# Fitting a minibinder to an ABM domain-containing protein

An arginine, the first of an adjacent pair, projects from a helix of our target, an ABM domain-containing protein. It offers a partner both a charged tip and a long hydrocarbon stem, and nearby lie hydrophobic side chains, a lysine and an aspartate.

The target sequence is: MSVMVILRFRGGADFGGRLQPAVDVLAAKPGFEGADVVQNLDEPDLWALVMRWKDVGSYRRALGGYESKVVVVPLLSEAVDEASAYDFPERVGENIPRAGG

Our starting binder, of 83 residues, is: SELRRYYDRAKADFDAGDQKALRRSLRALFRFLKKNGFKVLVWAFKGLFFKDARGEGGDKPIDRDYADIFLDFVKSVVEALEQ

Predicted starting complex, target first:
């Protein structure tokens, strides 16, 4: 079962289009499962990027590499300052970071 | 630079494979970045130090792939500042 990554942004009417280059880079990364750019129905200046990833590690690793460093991270860092990775409550304890060797 | 000293310590601990030392040096580097206004790096890598949602089991091990990406980012910043 996939994890969800939900980032919220304050931005004007053209903000959603600004996210596309970041989505395009992320879509090429291992573990990416999909993305939706959506707008709040009651607050038109509030946007969300809703993504699905194989696991939280895949999402975090997707922030690596030149294109992510230049395109993805600067843009997504404009998000409202809040934790963005979510899973179903019964699975939250199962998202353990890899310790490496 | 002061940032380079934090980077060098964390990189050495990463290369040594010492999880306990790495956690300490990465926390020190992260606190330095936060104190000094490196908001993009802080945003991108705050997940390095995630505790479980219930606060049980203490600190989780540092994800080495994620740490490697973080250190590569920091290295790029160090090199840019020293230009």
């Amino acid at each position: 079962m996939s994890v969800m990554v939900i980032l919220r942004f304050r931005g004007g009417a053209d903000f959603g289009g600004r996210l596309q280059p970041a989505v395009d880079v992320l879509a090429a990364k291992p573990g990416f499962e999909g993305a939706d750019v959506v707008q709040n129905l009651d607050e038109p200046d509030l946007w969300a990027l809703v993504m699905r990833w194989k696991d939280v590690g895949s999402y975090r690793r997707a922030l690596g590499g030149y294109e992510s460093k230049v395109v993805v991270v600067p843009l997504l860092s404009e998000a409202v300052d809040e934790a963005s990775a979510y899973d179903f409550p019964e699975r939250v304890g199962e998202n353990i970071p890899r310790a490496g060797g | 630079s002061e940032l380079r000293r934090y980077y060098d310590r964390a990189k050495a601990d990463f290369d040594a494979g010492d999880q306990k030392a790495l956690r300490r040096s990465l926390r020190a580097l992260f606190r330095f970045l936060k104190k000094n206004g490196f908001k993009v790096l802080v945003w991108a890598f705050k997940g390095l130090f995630f505790k479980d949602a219930r606060g049980e089991g203490g600190d989780k091990p540092i994800d080495r792939d994620y740490a490697d990406i973080f250190l590569d980012f920091v290295k790029s910043v160090v090199e840019a500042l020293e230009q």

We compare each mutant with the reference, meaning the best design so far. All structures and outcomes here are computed, and no experiment confirms them.

## 1. R64Q

We begin in the binder's helix 5, where Arg64 rests against the target's Gly100. Glutamine here is predicted to be harmless. It keeps that contact, which suggests the positive charge is dispensable. With no gain, the starting design remains the reference.

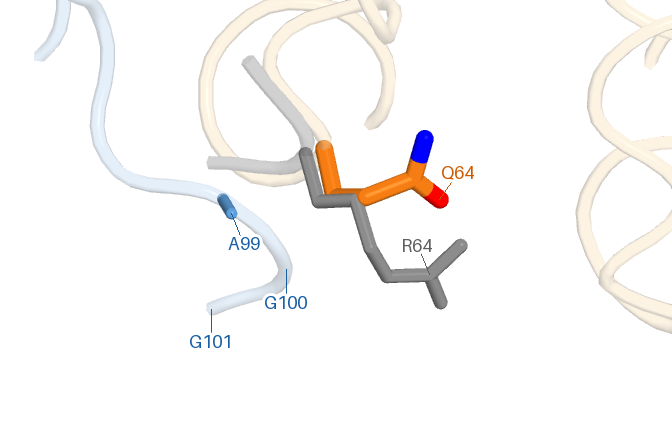
R64Q near target Ala99, Gly100 and Gly101, with the old side chain gray, the new one orange and target residues blue. Throughout, dashed lines are the polar contacts of just the one model drawn; the text counts only contacts that most of the models share.

## 2. D63N

In the preceding loop, the binder's Asp63 touches target Pro97. The asparagine mutant is predicted to bind much more weakly, and it has no reliable placement on the target. Since asparagine is similar in size, the lost charge or altered hydrogen bonding may be responsible.

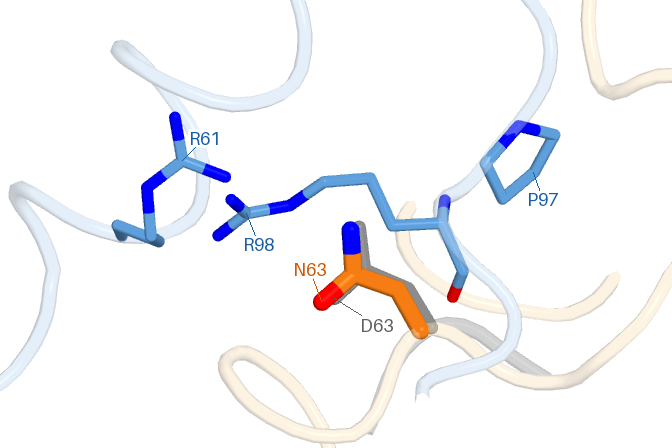
D63N laid onto the reference pose, beside target Arg61, Pro97 and Arg98.

## 3. I69L

The binder's Ile69, in helix 5, lies against target Arg61 and Gly64. Exchanging it for its isomer leucine is predicted to be very harmful. No convincing arrangement of the complex emerges, so we can only infer that side-chain shape matters here, beyond hydrophobicity.

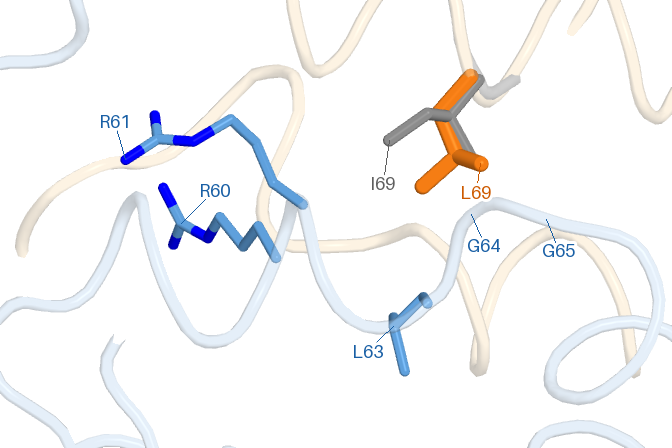
I69L overlaid on the reference pose, with target Arg60, Arg61, Leu63 and Gly64.

## 4. I69D

Now aspartate replaces the same isoleucine over target Arg61 and Gly64. Much weaker binding is predicted, and the binder's position is uncertain. Despite the nearby arginines, a charge may be costly where hydrocarbon normally packs.

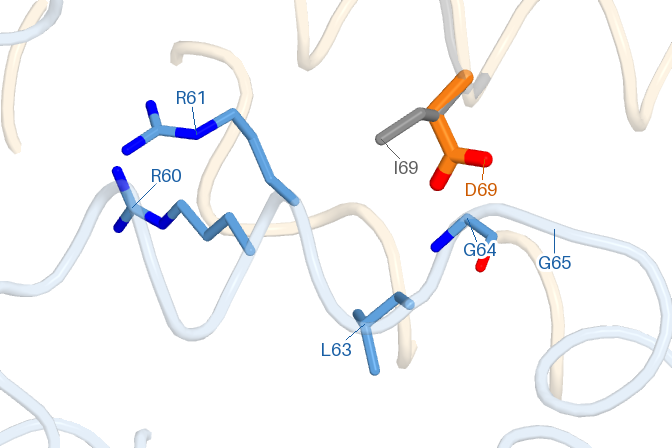
I69D placed on the reference pose, near target Arg60, Arg61, Leu63 and Gly64.

## 5. D63T

We return to binder Asp63, against target Pro97, and substitute threonine. This is predicted to be strongly harmful, leaving no trustworthy pose. Both neutral replacements fail, hinting that the carboxylate supports the loop or complements the target's arginines.

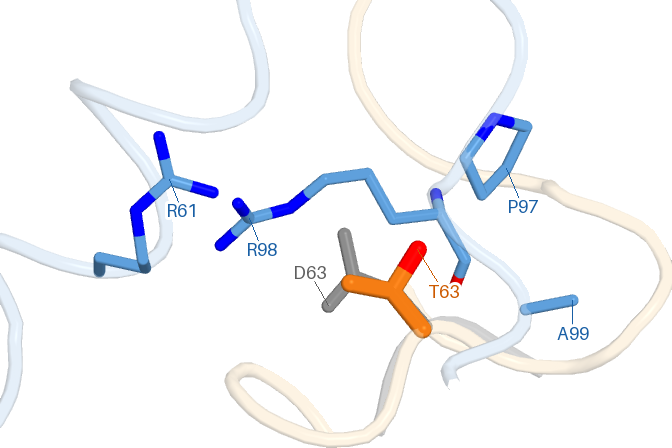
D63T superimposed on the reference pose, with target Arg61, Pro97, Arg98 and Ala99.

## 6. I69N

Asparagine takes the place of binder Ile69, the neighbour of target Arg61 and Gly64. The mutant is predicted to bind far more weakly and cannot be placed with confidence. Hydrophobic, charged and neutral polar replacements all lose, so isoleucine's branching close to the backbone probably suits this spot.

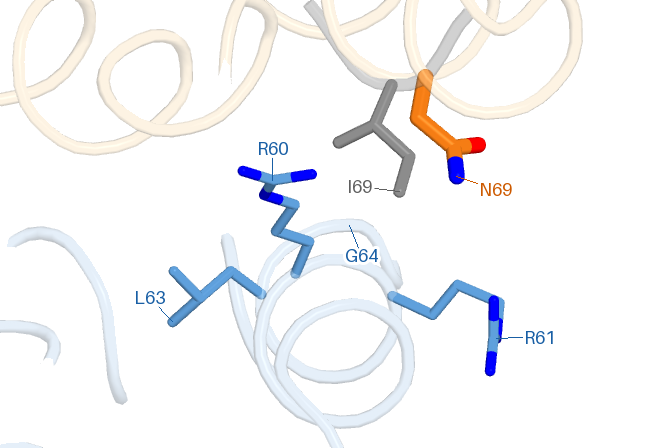
I69N with target Arg60, Arg61, Leu63 and Gly64.

## 7. G47T

In the binder's helix 3, Gly47 only grazes target Arg60. With threonine here, the binder is predicted to bind much more tightly, and this mutant becomes the reference.

Thr47 packs against target Tyr59 and Leu63 and makes a backbone hydrogen bond to Arg60. The binder also resettles: its Trp43 reaches target Leu63, and its Leu48 meets target Arg60 and Leu63. Meanwhile, binder Asp63 leaves target Pro97, and binder Asp65 draws back from target Arg61. A small side chain probably fills space that glycine leaves empty, helping the helix seat on hydrophobic surface.

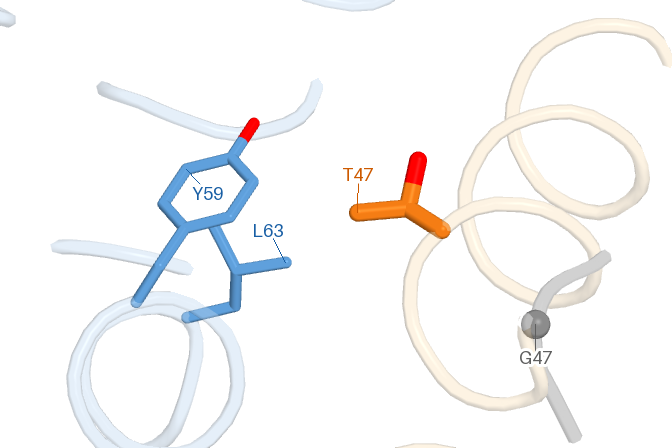
G47T beside target Tyr59 and Leu63, with the old binder laid onto the new pose.

## 8. F73W

Phe73, in the binder's helix 5, contacts the target's Lys69 and Val73. Enlarging it to tryptophan is predicted to be harmful. Both contacts survive, but the binder moves and its Leu48 loses target Leu63. The double ring may be too bulky for this position.

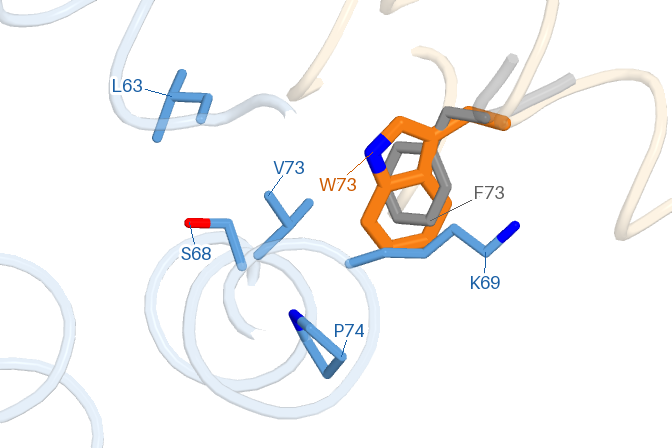
F73W among target Leu63, Ser68, Lys69, Val73 and Pro74.

## 9. D65Y

Binder Asp65, also in helix 5, now just brushes target Arg61. For tyrosine, the prediction is a harmless change, and the reference stands. The ring lies against that arginine, but the pose adjusts and binder Ile69 loses its own contact there. One contact may simply offset the other.

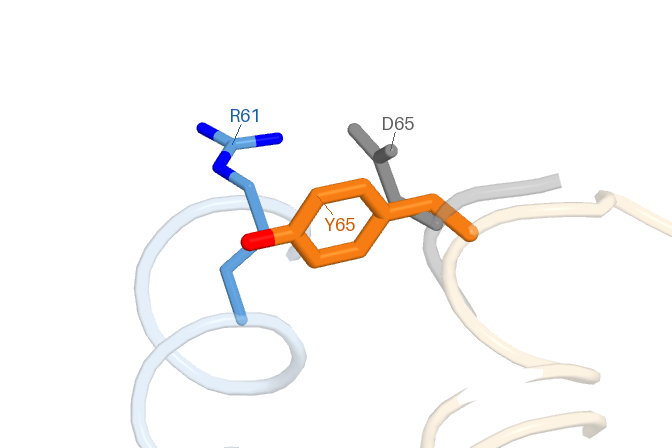
D65Y next to target Arg61.

## 10. Y66F

The next binder residue, Tyr66, leans on target Arg60. Removing its hydroxyl is predicted to leave binding about the same, so we keep the reference. In a shifted pose, phenylalanine touches target Gly57 as well as Arg60. The ring appears to be the useful part.

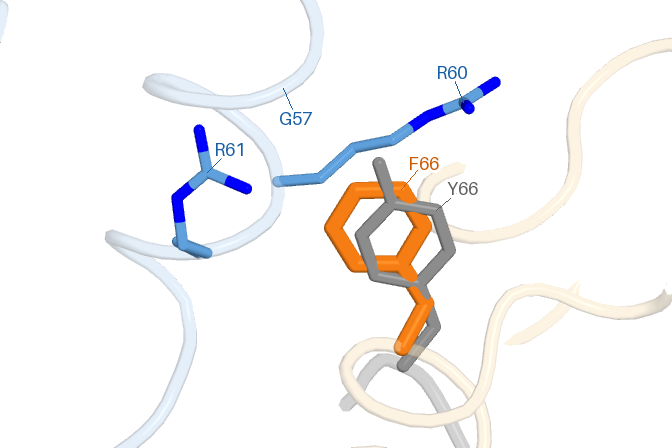
Y66F with target Gly57, Arg60 and Arg61.

## 11. F50D

In the binder's helix 4, Phe50 makes only glancing contact with target Arg60. Substituting aspartate is predicted to be helpful, and we carry it forward with G47T.

Asp50 hardly reaches that arginine either, and as the pose changes, binder Leu48 loses target Leu63. The contacts therefore do not explain the gain. Shedding a bulky, poorly engaged ring may help, as might a negative charge near the arginine.

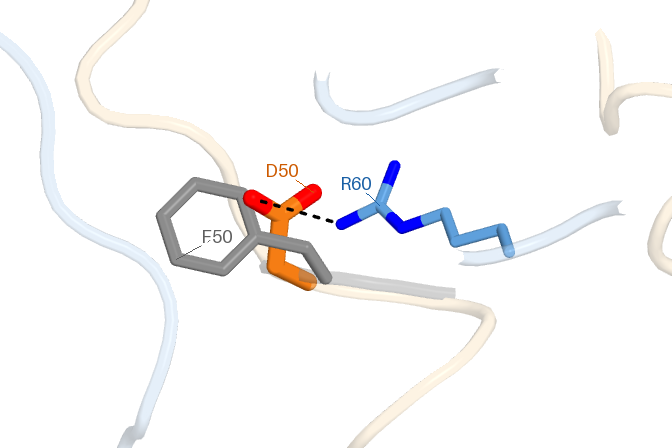
F50D near target Arg60.

## 12. F73Y

In this reference, binder Phe73 touches target Leu63, Lys69 and Val73. Adding a hydroxyl is predicted to be harmless, though it earns no place in the reference. Tyrosine retains the packing with target Lys69 and Val73 and hydrogen bonds to the backbone of Leu63. That bond may only repay the cost of taking the hydroxyl out of water.

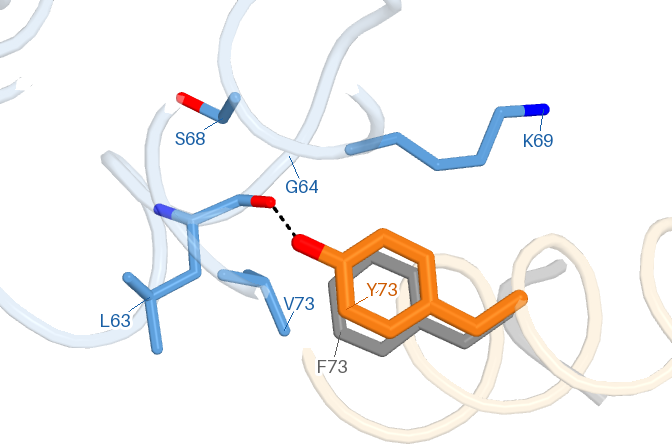
F73Y with target Leu63, Gly64, Lys69 and Val73.

## 13. W43L

Trp43, in the binder's helix 3, spans target Leu63, Val73, Leu76 and Ser77. With leucine instead, the design is predicted to bind far more weakly.

Leucine misses target Leu63 but keeps the other three. The binder shifts, and its Phe73 also loses Leu63. Binder Val40 picks up target Val73 and Pro74, and binder Leu48 regains target Leu63, yet these contacts apparently cannot replace the broad indole ring.

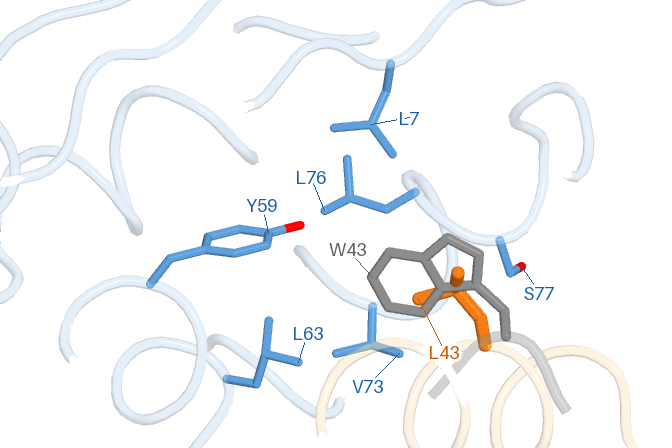
W43L amid target Leu7, Tyr59, Leu63, Val73, Leu76 and Ser77.

## 14. V40I

One helical turn away, binder Val40 sits against target Ser77. Lengthening it to isoleucine is predicted to make no real difference, and valine stays. The larger side chain also reaches target Pro74, a contact perhaps too peripheral to matter.

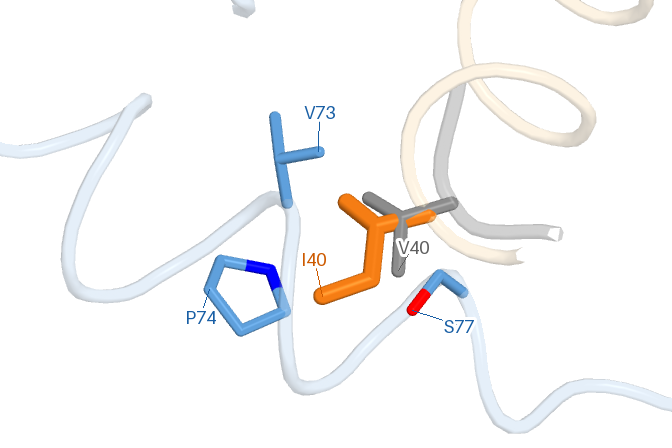
V40I beside target Val73, Pro74 and Ser77.

## 15. Y66W

Here tryptophan replaces binder Tyr66, which rests on target Arg60. The substitution is predicted to be harmful. The new ring touches target Gly57, Arg60 and Arg61, and binder Leu48 gains a backbone hydrogen bond to target Arg60. However, binder Ile69 loses target Arg61, so the larger ring may disturb its neighbour's packing.

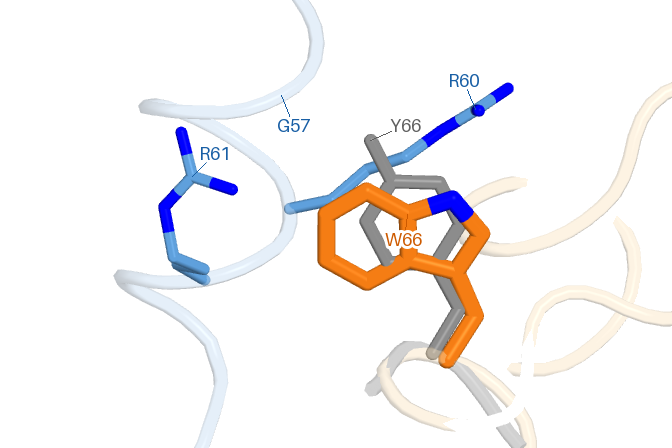
Y66W near target Gly57, Arg60 and Arg61.

## 16. D50P

Binder Asp50, scarcely in contact with target Arg60, now becomes proline. This mutant is predicted to bind more tightly and takes over as the reference. Pro50 packs against the arginine, where phenylalanine and aspartate only skim it. Its compact ring probably fits better and may also steady the local backbone.

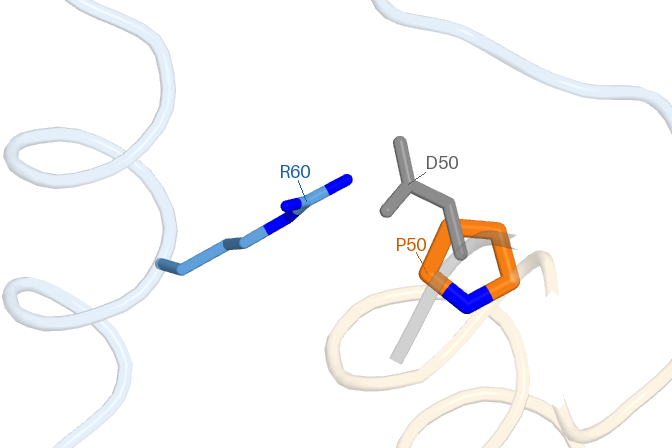
D50P beside target Arg60.

## 17. W43Q

Binder Trp43 covers target Leu63, Val73, Leu76 and Ser77, and in this reference it also hydrogen bonds to the backbone of Leu76. A change to glutamine is predicted to weaken binding. Only the contact with target Ser77 remains, again suggesting that this patch needs a broad hydrophobic partner. The contacts do not explain why leucine, in an earlier reference, costs more.

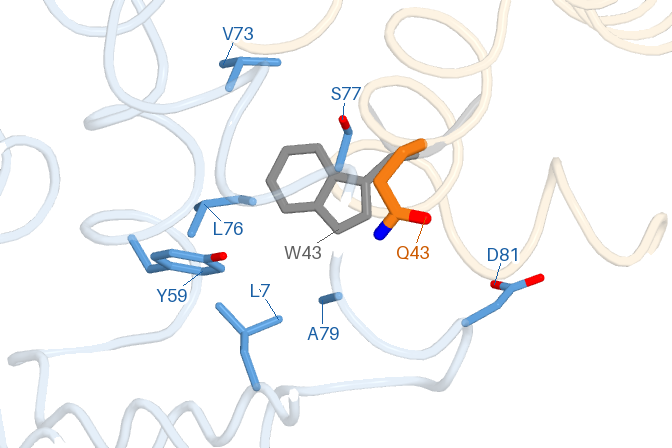
W43Q with target residues including Tyr59, Val73, Leu76 and Ser77.

## 18. T47F

Binder Thr47 nestles against target Tyr59 and Leu63, with a backbone hydrogen bond to Arg60. Phenylalanine in its place is predicted to be very harmful.

Yet those interactions persist, and the ring adds packing against target Arg60. Binder Tyr66 even gains target Arg61, and binder Ile69 gains target Leu63. The contacts alone cannot account for the loss, but a large ring may strain a space suited to a small side chain.

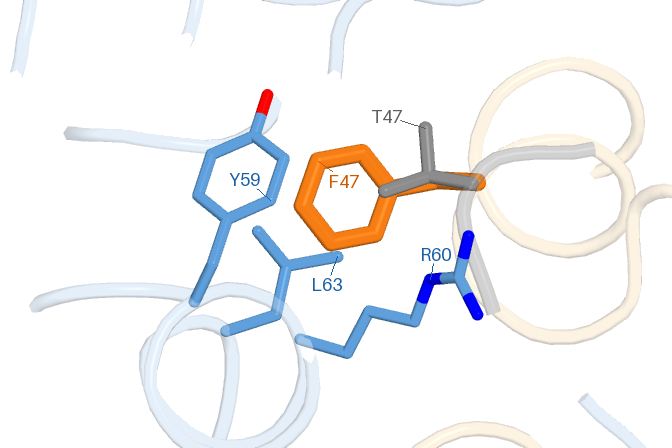
T47F against target Tyr59, Arg60 and Leu63.

## What this target wants

The best design is G47T+F50P, with the proline reached by way of aspartate. It is predicted to bind much more tightly than the start, and its interface is modelled with confidence.

Its sequence is: SELRRYYDRAKADFDAGDQKALRRSLRALFRFLKKNGFKVLVWAFKTLFPKDARGEGGDKPIDRDYADIFLDFVKSVVEALEQ

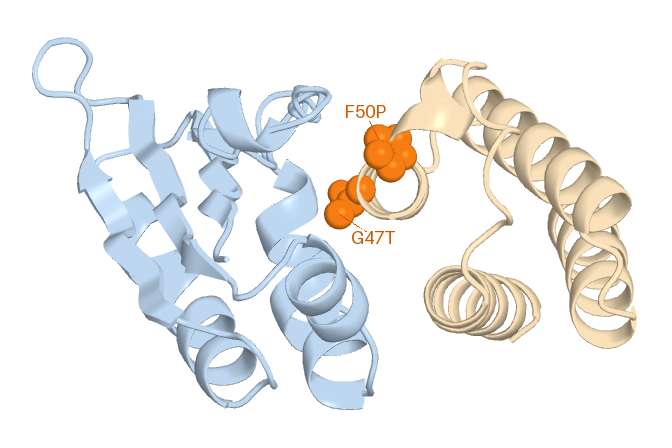
The final complex, with the target pale blue, the binder pale orange and side chains that differ from the start as orange spheres.

The predictions favor a binder that covers the hydrophobic surface around target Leu63 with side chains of the right size. In the binder, that means tryptophan at 43, a small residue such as threonine at 47, and phenylalanine or tyrosine at 73. Around target Arg60, they favor proline at binder position 50 and a single aromatic ring at 66, alongside Leu48.

They also favor keeping binder Ile69 and Asp63, although these are varied only in the starting design. Binder Lys46 and Asp72 form modelled salt bridges with target Asp81 and Lys69, respectively, and binder Ser76 hydrogen bonds to that same target lysine, but no mutant tests their worth. Binder positions 40, 64 and 65 each tolerate the one substitution tried.

The changes to avoid in the binder, on these predictions, are shrinking Trp43, neutralizing Asp63, reshaping Ile69, putting tryptophan at 66 or 73, and having either glycine or phenylalanine at 47. Added contacts alone do not ensure tighter predicted binding, so match each side chain to the room available.